# Design review: an antibody Fv against a Cx9C motif protein

The target was mitochondrial Cx9C motif-containing protein 4 from Sporidiobolaceae, possibly a single domain of it: MPVSSDPPCHPEACAIQTCLMNKGYQEERCVAHILKLYECCATLYQQRGDGAEGGPSCPNPTVLRRKLEQMKGAAGKQ

The starting Fv, with each chain numbered sequentially: VH: QVQLQQSGAELVKPGASVKLSCKASGYIFVIYGMYWVKQRPGQGLEWIGEINPLFSKANFNEKFKSKATLTVDKSSSTAYMQLSSLTSEDSAVYYCTRPGSHGYWGQGTLVTVSA VL: DIQMTQSPASLSVSVGETVTITCRASENINDYLAWYQQKQGKSPQLLVYAASKLEDGVPSRFSGSGSGTQYSLKINSLQSEDFGSYYCQHVYGGLMTFGGGTKLEIK

This is the structural model for those sequences.
């Protein structure tokens, strides 16, 4: 469903916007929504290949990988 | 790393229009609103408007509703602001900003309206 | 429409003093308030977000406090690099409002 949306992952992008607007743009309070978007985008590239267009809602595969690592690192801060 | 890179300084005549750009990188452009702010020399910060890049829908401070037009190009992650019917009161530095936990700002674009 | 009233408008103080800048909102803004420092010719830089959370890399002599309609930025043991302008900012629901600003001058 989300990867088949037009544009792909559009519902996940909408959910993030709603969260940010309702939480004063405090990203740390919206991490679950941000992760769901990144997971949707990762699934898109897995299914369609790294050369596929991710649309306006998805970063390119290199940026996506970096963002996912950053979010995992932040969650595991020592 | 998040960056907001703004276009260069503008020298324009009264009555003309100018279009300023703000290129975003390091984040997913469409999920954050892009805000524009005016600052005249020696004056405070004044919000102009916000554009939701996902829907290309703008929201304005009433003072600027007839002065500014906000657009985006999603494919280049670039926001634009056009200022019309320029007067000396429009001479200012204009910023794009993405608010939030880190509060990202562009470097500002100086617009000088001179006869 | 939310108005932000910031005071004082300007302040001249000596290095080592403690400074408090205040921002009053026309209605409850639920801690959705940020403090920015702006040095001459530079973009504003975030000091405090969510009323009281210090941005990474900001010296601990800065602190934010308050709730509801009343918020403050405190600078303990003022340093020479702290002069400049300070603004409170509220952002919610696609709207953004700034306080009128405080120009902090070092004697």
């Amino acid at each position: 469903m989300p990867v088949s949306s037009d544009p792909p992952c559009h519902p996940e992008a909408c959910a993030i916007q709603t969260c940010l607007m309702n939480k004063g743009y405090q990203e740390e309070r919206c991490v679950a929504h941000i992760l769901k978007l990144y997971e949707c985008c990762a699934t898109l590239y897995q299914q369609r290949g790294d050369g596929a267009e991710g649309g306006p809602s998805c970063p390119n595969p290199t940026v996506l990988r970096r963002k996912l690592e950053q979010m995992k690192g932040a969650a595991g801060k020592q | 790393q998040v960056q907001l890179q703004q276009s260069g300084a503008e020298l324009v005549k009264p009555g003309a229009s100018v279009k300023l750009s703000c290129k975003a990188s390091g984040y997913i452009f469409v999920i954050y609103g892009m805000y524009w702010v005016k600052q005249r020399p020696g004056q405070g910060l004044e919000w102009i408007g916000e554009i939701n890049p996902l829907f290309s829908k703008a929201n304005f401070n009433e003072k600027f509703k007839s002065k500014a037009t906000l657009t985006v190009d999603k494919s280049s992650s670039t926001a634009y602001m056009q200022l019309s019917s320029l007067t000396s009161e429009d001479s200012a530095v204009y910023y794009c900003t993405r608010p939030g936990s880190h509060g990202y700002w562009g470097q500002g674009t100086l617009v000088t309206v001179s006869a | 429409d939310i108005q932000m009233t910031q005071s004082p408008a300007s302040l001249s103080v000596s290095v080592g003093e403690t400074v408090t800048i205040t921002c009053r909102a026309s209605e409850n803004i639920n801690d959705y308030l940020a403090w920015y420092q702006q040095k001459q010719g530079k973009s504003p830089q975030l000091l405090v977000y969510a009323a009281s959370k210090l941005e990474d890399g900001v010296p601990s002599r800065f602190s934010g406090s308050g709730s509801g309609t009343q918020y403050s930025l405190k600078i303990n043991s003022l340093q020479s690099e702290d002069f400049g302008s300070y603004y409170c900012q509220h952002v919610y629901g696609g709207l953004m409002t700034f306080g009128g600003g405080t120009k902090l001058e070092i004697k």

The site covered the target's helical stretch from H10 to N22, the K23–Q26 loop, further helical residues including E27, E28 and L37, and a loop around P56. The heavy chain spanned most of it, while the light chain lay between target N22 and E28. All structures and binding effects here were computed, and none was measured.

## 1. Heavy P53Q + light Y32T + light Y92N

Heavy P53, in CDR-H2, grazed target Q17. Light Y32, in CDR-L1, packed against target K23 and G24 and hydrogen-bonded to the N22 backbone. Light Y92, in CDR-L3, rested on N22.

The variant ranked level with the start, which remained the incumbent. Heavy Q53 made no lasting contact, light T32 lay against target G24 and Q26, and light N92 brushed M21. Hydrogen bonds around target Y25 were both lost and gained, so the effects may have offset each other.

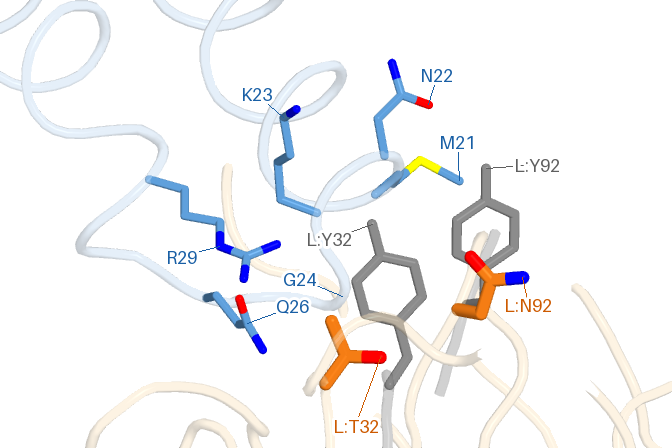
Light Y32T and Y92N near target M21–G24 and Q26, with old side chains gray, new ones orange and target residues blue. The close-ups each come from a single predicted structure, whose polar contacts are dashed; the discussion ignores those that don't recur across predictions.

## 2. Light Y32F

This change removed only the hydroxyl from the ring that packed on target K23 and G24 and bonded to the N22 backbone.

Predicted affinity increased, and the variant became the incumbent. The phenylalanine kept the packing without the hydrogen bond. Perhaps that bond had not repaid the cost of drawing a hydroxyl out of water.

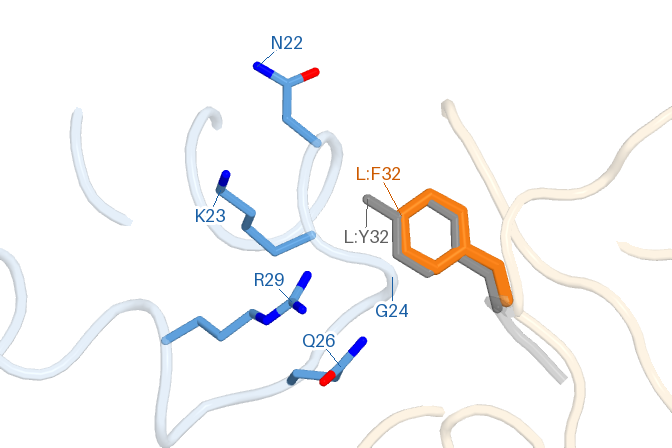
Light Y32F beside target N22, K23 and G24.

## 3. Heavy N52S

Heavy N52, in CDR-H2, hydrogen-bonded to target Q17. With serine, the ranking held steady and the incumbent stayed. The shorter side chain made the bond too, suggesting that either small polar residue could serve.

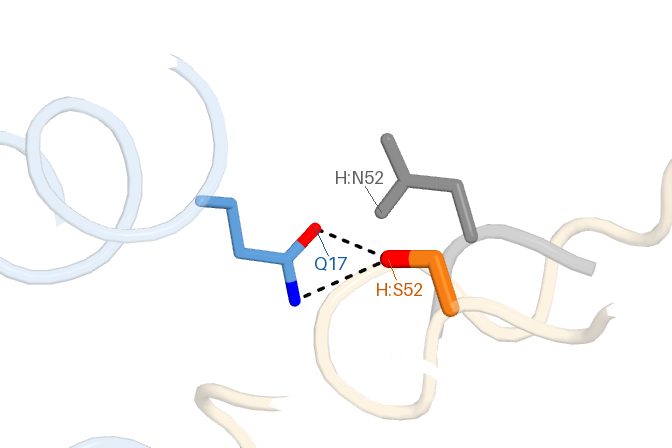
Heavy N52S beside target Q17.

## 4. Heavy F55Y

Heavy F55, also in CDR-H2, leaned on target C14. Tyrosine left predicted affinity about the same and was not kept. It retained C14 and also reached H10, but the extra contact apparently added little.

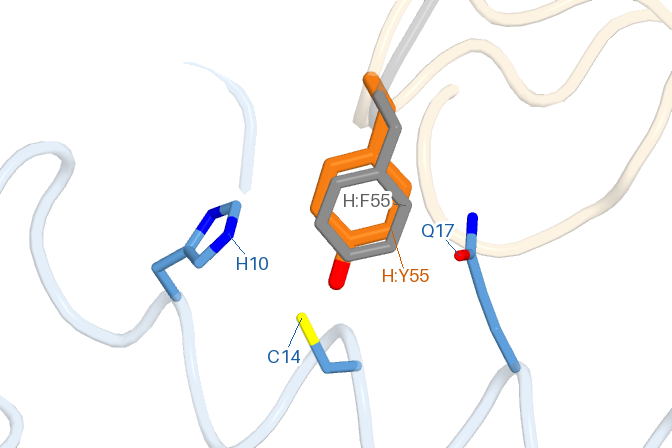
Heavy F55Y near target H10, C14 and Q17.

## 5. Heavy V30N

Heavy V30, in CDR-H1, packed on target P56 and bonded through its backbone to Q17.

The variant tied with the incumbent and was set aside. Asparagine still touched P56 and traded the Q17 bond for one to the P56 backbone, plausibly an even exchange.

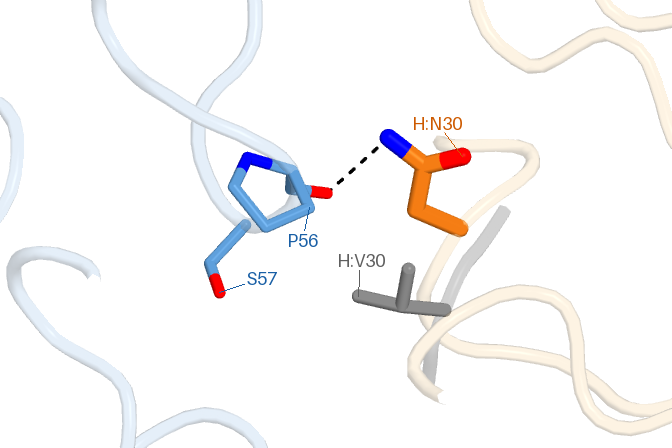
Heavy V30N beside target P56 and S57.

## 6. Light G94D

Light G94, in CDR-L3, only skimmed target M21. Aspartate made no appreciable difference to the ranking, so glycine stayed. Contact with M21 remained marginal, and the new charge seemed to find no partner.

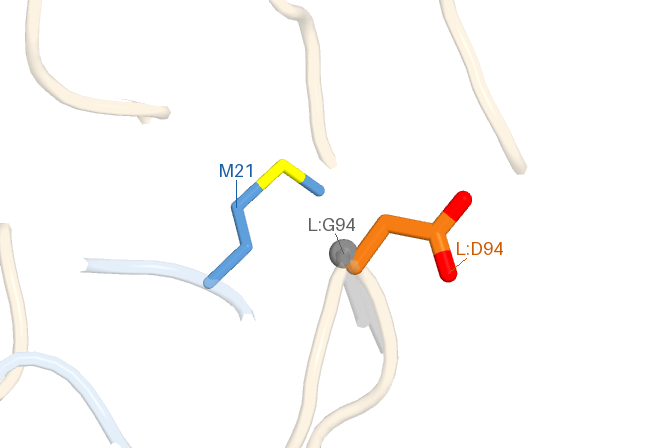
Light G94D near target M21.

## 7. Light F32D

Aspartate replaced the ring lying over target K23 and G24. Predicted affinity decreased, and the incumbent stood. No reliable pose emerged, so the cause was uncertain. The nearby lysine might have suited an acid, but the ring may have been using the nonpolar part of that side chain.

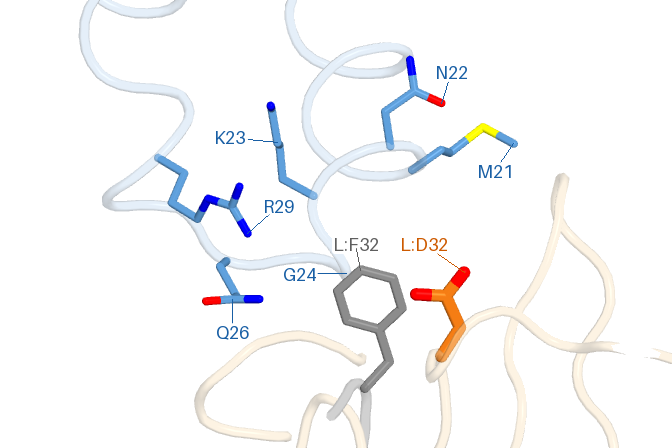
Light F32D near target N22, K23 and G24.

## 8. Light F32G

Glycine removed the side chain that covered target K23 and G24. This variant ranked lower and was dropped, again without a dependable pose. Both losses suggested a need for some nonpolar surface here. Threonine, tolerated alongside other changes in variant 1, would have supplied a little.

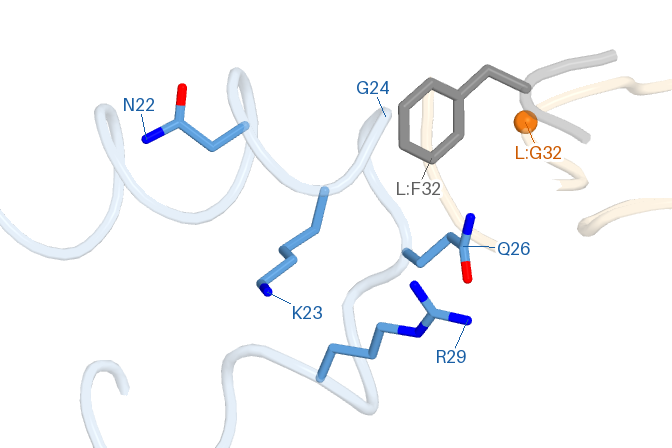
Light F32G near target K23, G24 and Q26.

## 9. Light Y49W

In the incumbent, framework residue light Y49 made only glancing contact with target E28. Tryptophan ranked lower, so tyrosine stayed. The larger ring did pack against E28, and the contacts did not explain the loss. Crowding a carboxylate that prefers water was one possibility.

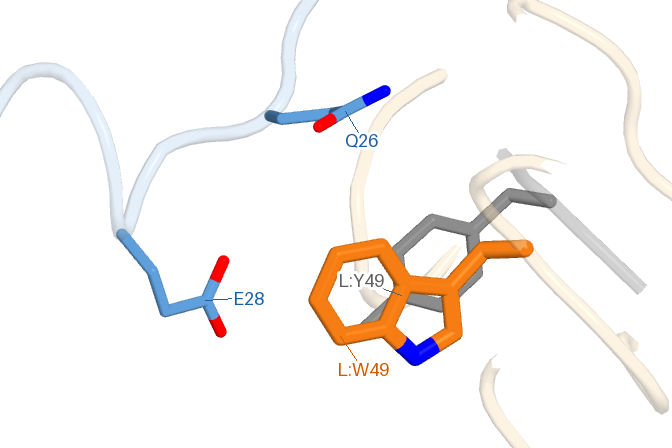
Light Y49W beside target Q26 and E28.

## 10. Light V91W

Light V91, in CDR-L3, packed against target Y25. Predicted affinity was essentially unchanged with tryptophan, which was not adopted.

The indole touched target G24 and Y25 and hydrogen-bonded to the G24 backbone, while light Y49 and K53 picked up target Q26. Heavy Y35, however, lost its packing on Y25, which may have cancelled those gains.

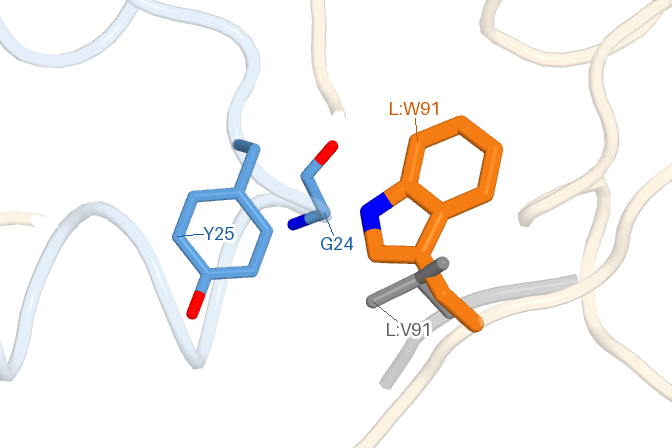
Light V91W beside target G24 and Y25.

## 11. Heavy Y35F + heavy S101D + light Y92L

Heavy Y35, in CDR-H1, packed on target Y25 and hydrogen-bonded to it. Heavy S101, in CDR-H3, bonded to target E28 and to the backbones of Y25 and E27. Light Y92 rested on target N22.

Predicted affinity increased sharply, and all three changes entered the incumbent. Heavy F35 and light L92 preserved their packing without hydroxyls. Heavy D101 lay against target Q26–E28 and bonded to the E27 and E28 backbones. Light Y49 gained packing on target Q26 and a bond to E28, while heavy R98 lost its salt bridge to E27.

Aspartate is well suited to accepting hydrogen bonds from backbone amides at the start of a helix, which may have outweighed repulsion from the neighbouring glutamates. No change was tested alone, so the gain belonged to the set.

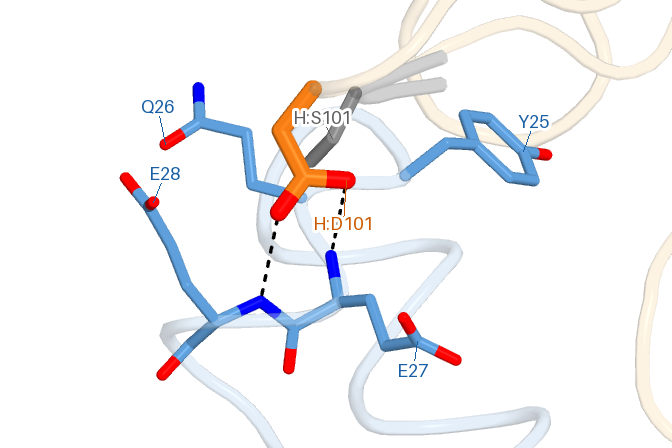
Heavy S101D beside target Y25, Q26, E27 and E28.

## 12. Heavy I31N

Heavy I31, in CDR-H1, sat against the nonpolar target residues A13, I16 and L37.

Asparagine ranked higher and was carried forward. It gave up that packing but bonded to the target S57 backbone and, through its own backbone, to Q17. Heavy V30 also settled against S57. Well-placed polar contacts seemed to be worth more here than the isoleucine's hydrophobic ones.

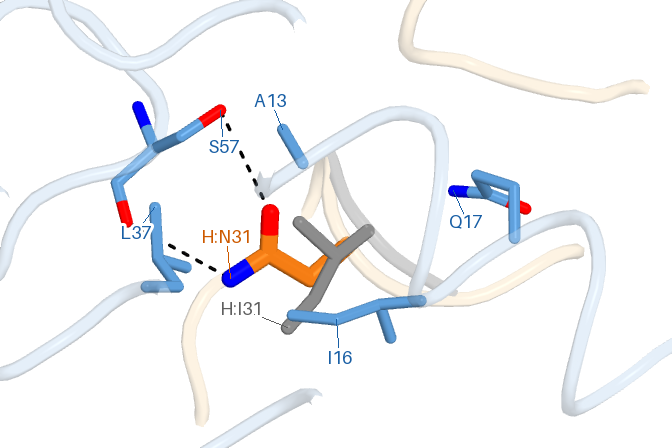
Heavy I31N among target A13, I16, Q17, L37 and S57.

## 13. Light K53R

Light K53, in CDR-L2, formed a salt bridge with target E28. With arginine, predicted affinity decreased steeply, and lysine was retained. The pose shifted, leaving arginine without a stable target contact. Charge alone was evidently insufficient, perhaps because the broader guanidinium group did not fit the original geometry.

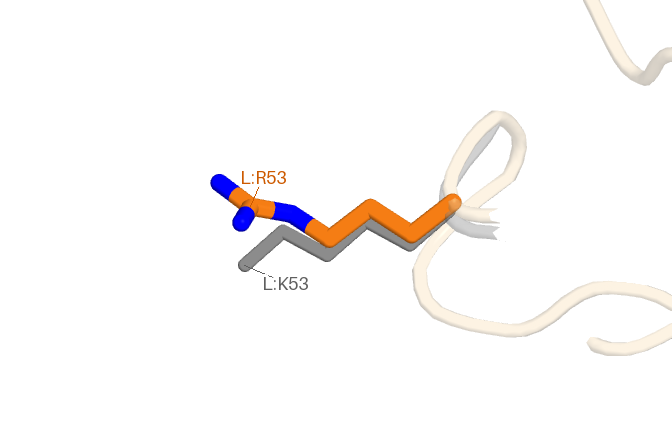
Light K53R, with the old binder laid onto the new pose and no target residue close enough to draw.

## 14. Heavy F55E

Glutamate replaced the ring packed on target C14. The variant ranked far lower and was discarded. Its pose could not be modelled with confidence, but since tyrosine had been tolerated, losing a ring or placing charge against the cysteine was a likely cause.

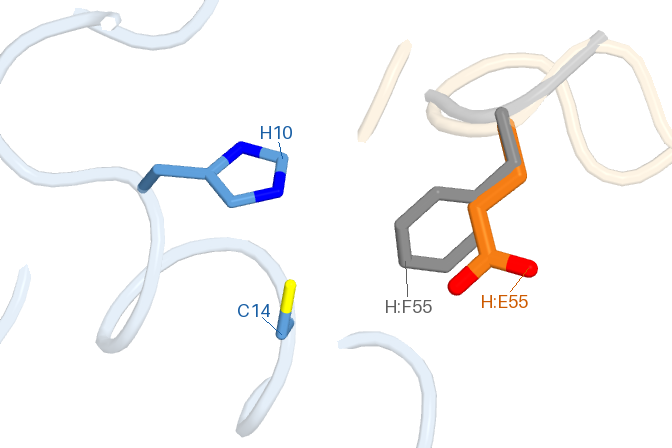
Heavy F55E near target H10 and C14, with the variant laid onto the earlier design's pose.

## 15. Light N30D

Light N30, in CDR-L1, had no persistent contact with the target. The variant ranked alongside the incumbent, which was kept. Aspartate made no lasting contact either, consistent with a position outside the interface.

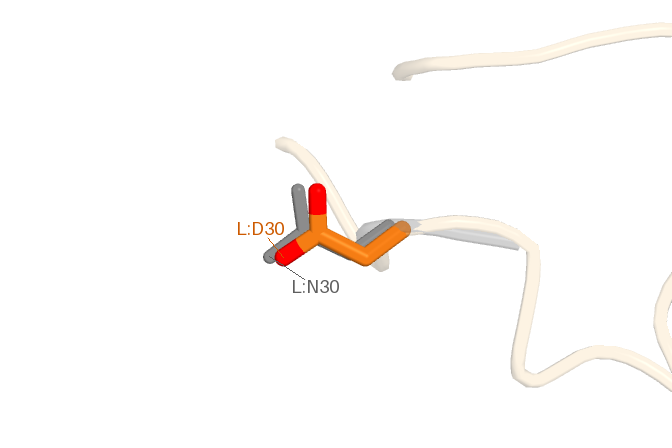
Light N30D, with no target residue close enough to draw.

## 16. Heavy R98Y + light Y49F + light G94E

In the incumbent, heavy R98 of CDR-H3 again formed a salt bridge with target E27. Light Y49 packed on target Q26 and E28 and hydrogen-bonded to E28. The light G94 backbone bonded to target Y25.

Predicted affinity decreased greatly, and none of these changes was kept. There was no trustworthy pose to inspect. Removing partners of both target glutamates while adding an acid could have been costly, but the individual effects could not be separated.

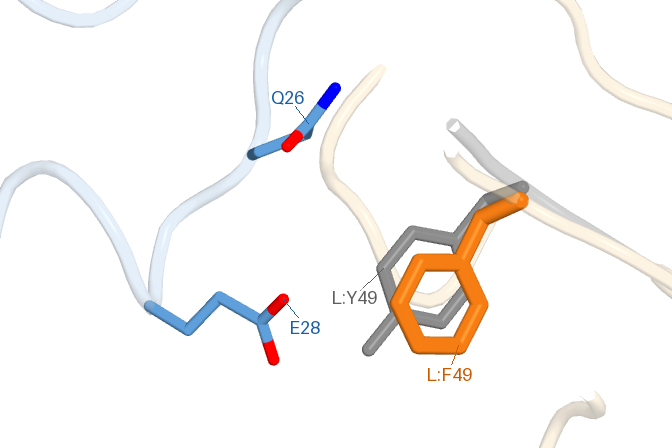
Light Y49F near target Q26 and E28, with the variant laid onto the earlier design's pose.

## The final design

Variant 12 was the best overall, carrying heavy I31N + Y35F + S101D and light Y32F + Y92L. It ranked far higher than the start, with a confidently predicted interface.

Its sequence: VH: QVQLQQSGAELVKPGASVKLSCKASGYIFVNYGMFWVKQRPGQGLEWIGEINPLFSKANFNEKFKSKATLTVDKSSSTAYMQLSSLTSEDSAVYYCTRPGDHGYWGQGTLVTVSA VL: DIQMTQSPASLSVSVGETVTITCRASENINDFLAWYQQKQGKSPQLLVYAASKLEDGVPSRFSGSGSGTQYSLKINSLQSEDFGSYYCQHVLGGLMTFGGGTKLEIK

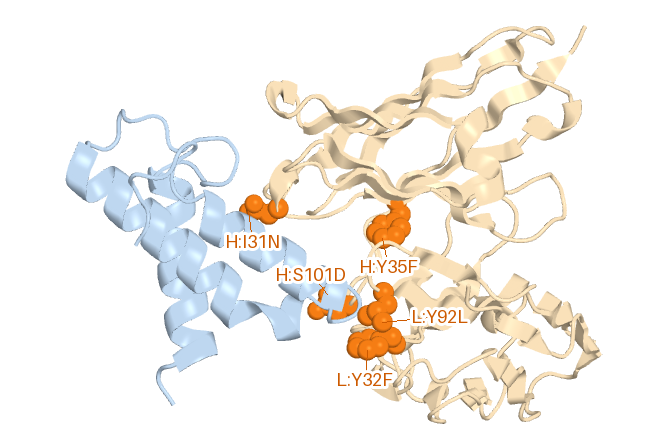
The final complex, with the target pale blue, the binder pale orange and side chains that differ from the start as orange spheres.

## What the predictions favor

Around the target's N22–Y25 stretch, the predictions favored nonpolar packing, most clearly phenylalanine at light 32. Heavy F35, heavy P99 and light V91 surrounded target Y25, and light L92 covered N22.

At target E27 and E28, the best design used salt bridges from heavy R98 and light K53, hydrogen bonds from heavy Y32 and light Y49, and backbone bonds from heavy D101. Support for heavy F35, heavy D101 and light L92 came only as a group.

Along the target's H10–Q17 helix, heavy L54 supplied packing and heavy 55 favored an aromatic ring. Asparagine was preferred to isoleucine at heavy 31, between target Q17 and S57.

The predictions argued against aspartate or glycine at light 32, glutamate at heavy 55, tryptophan at light 49, arginine at light 53, and the combination of heavy R98Y + light Y49F + light G94E. Larger rings that added contacts brought no predicted gain, and neither did acids at the periphery.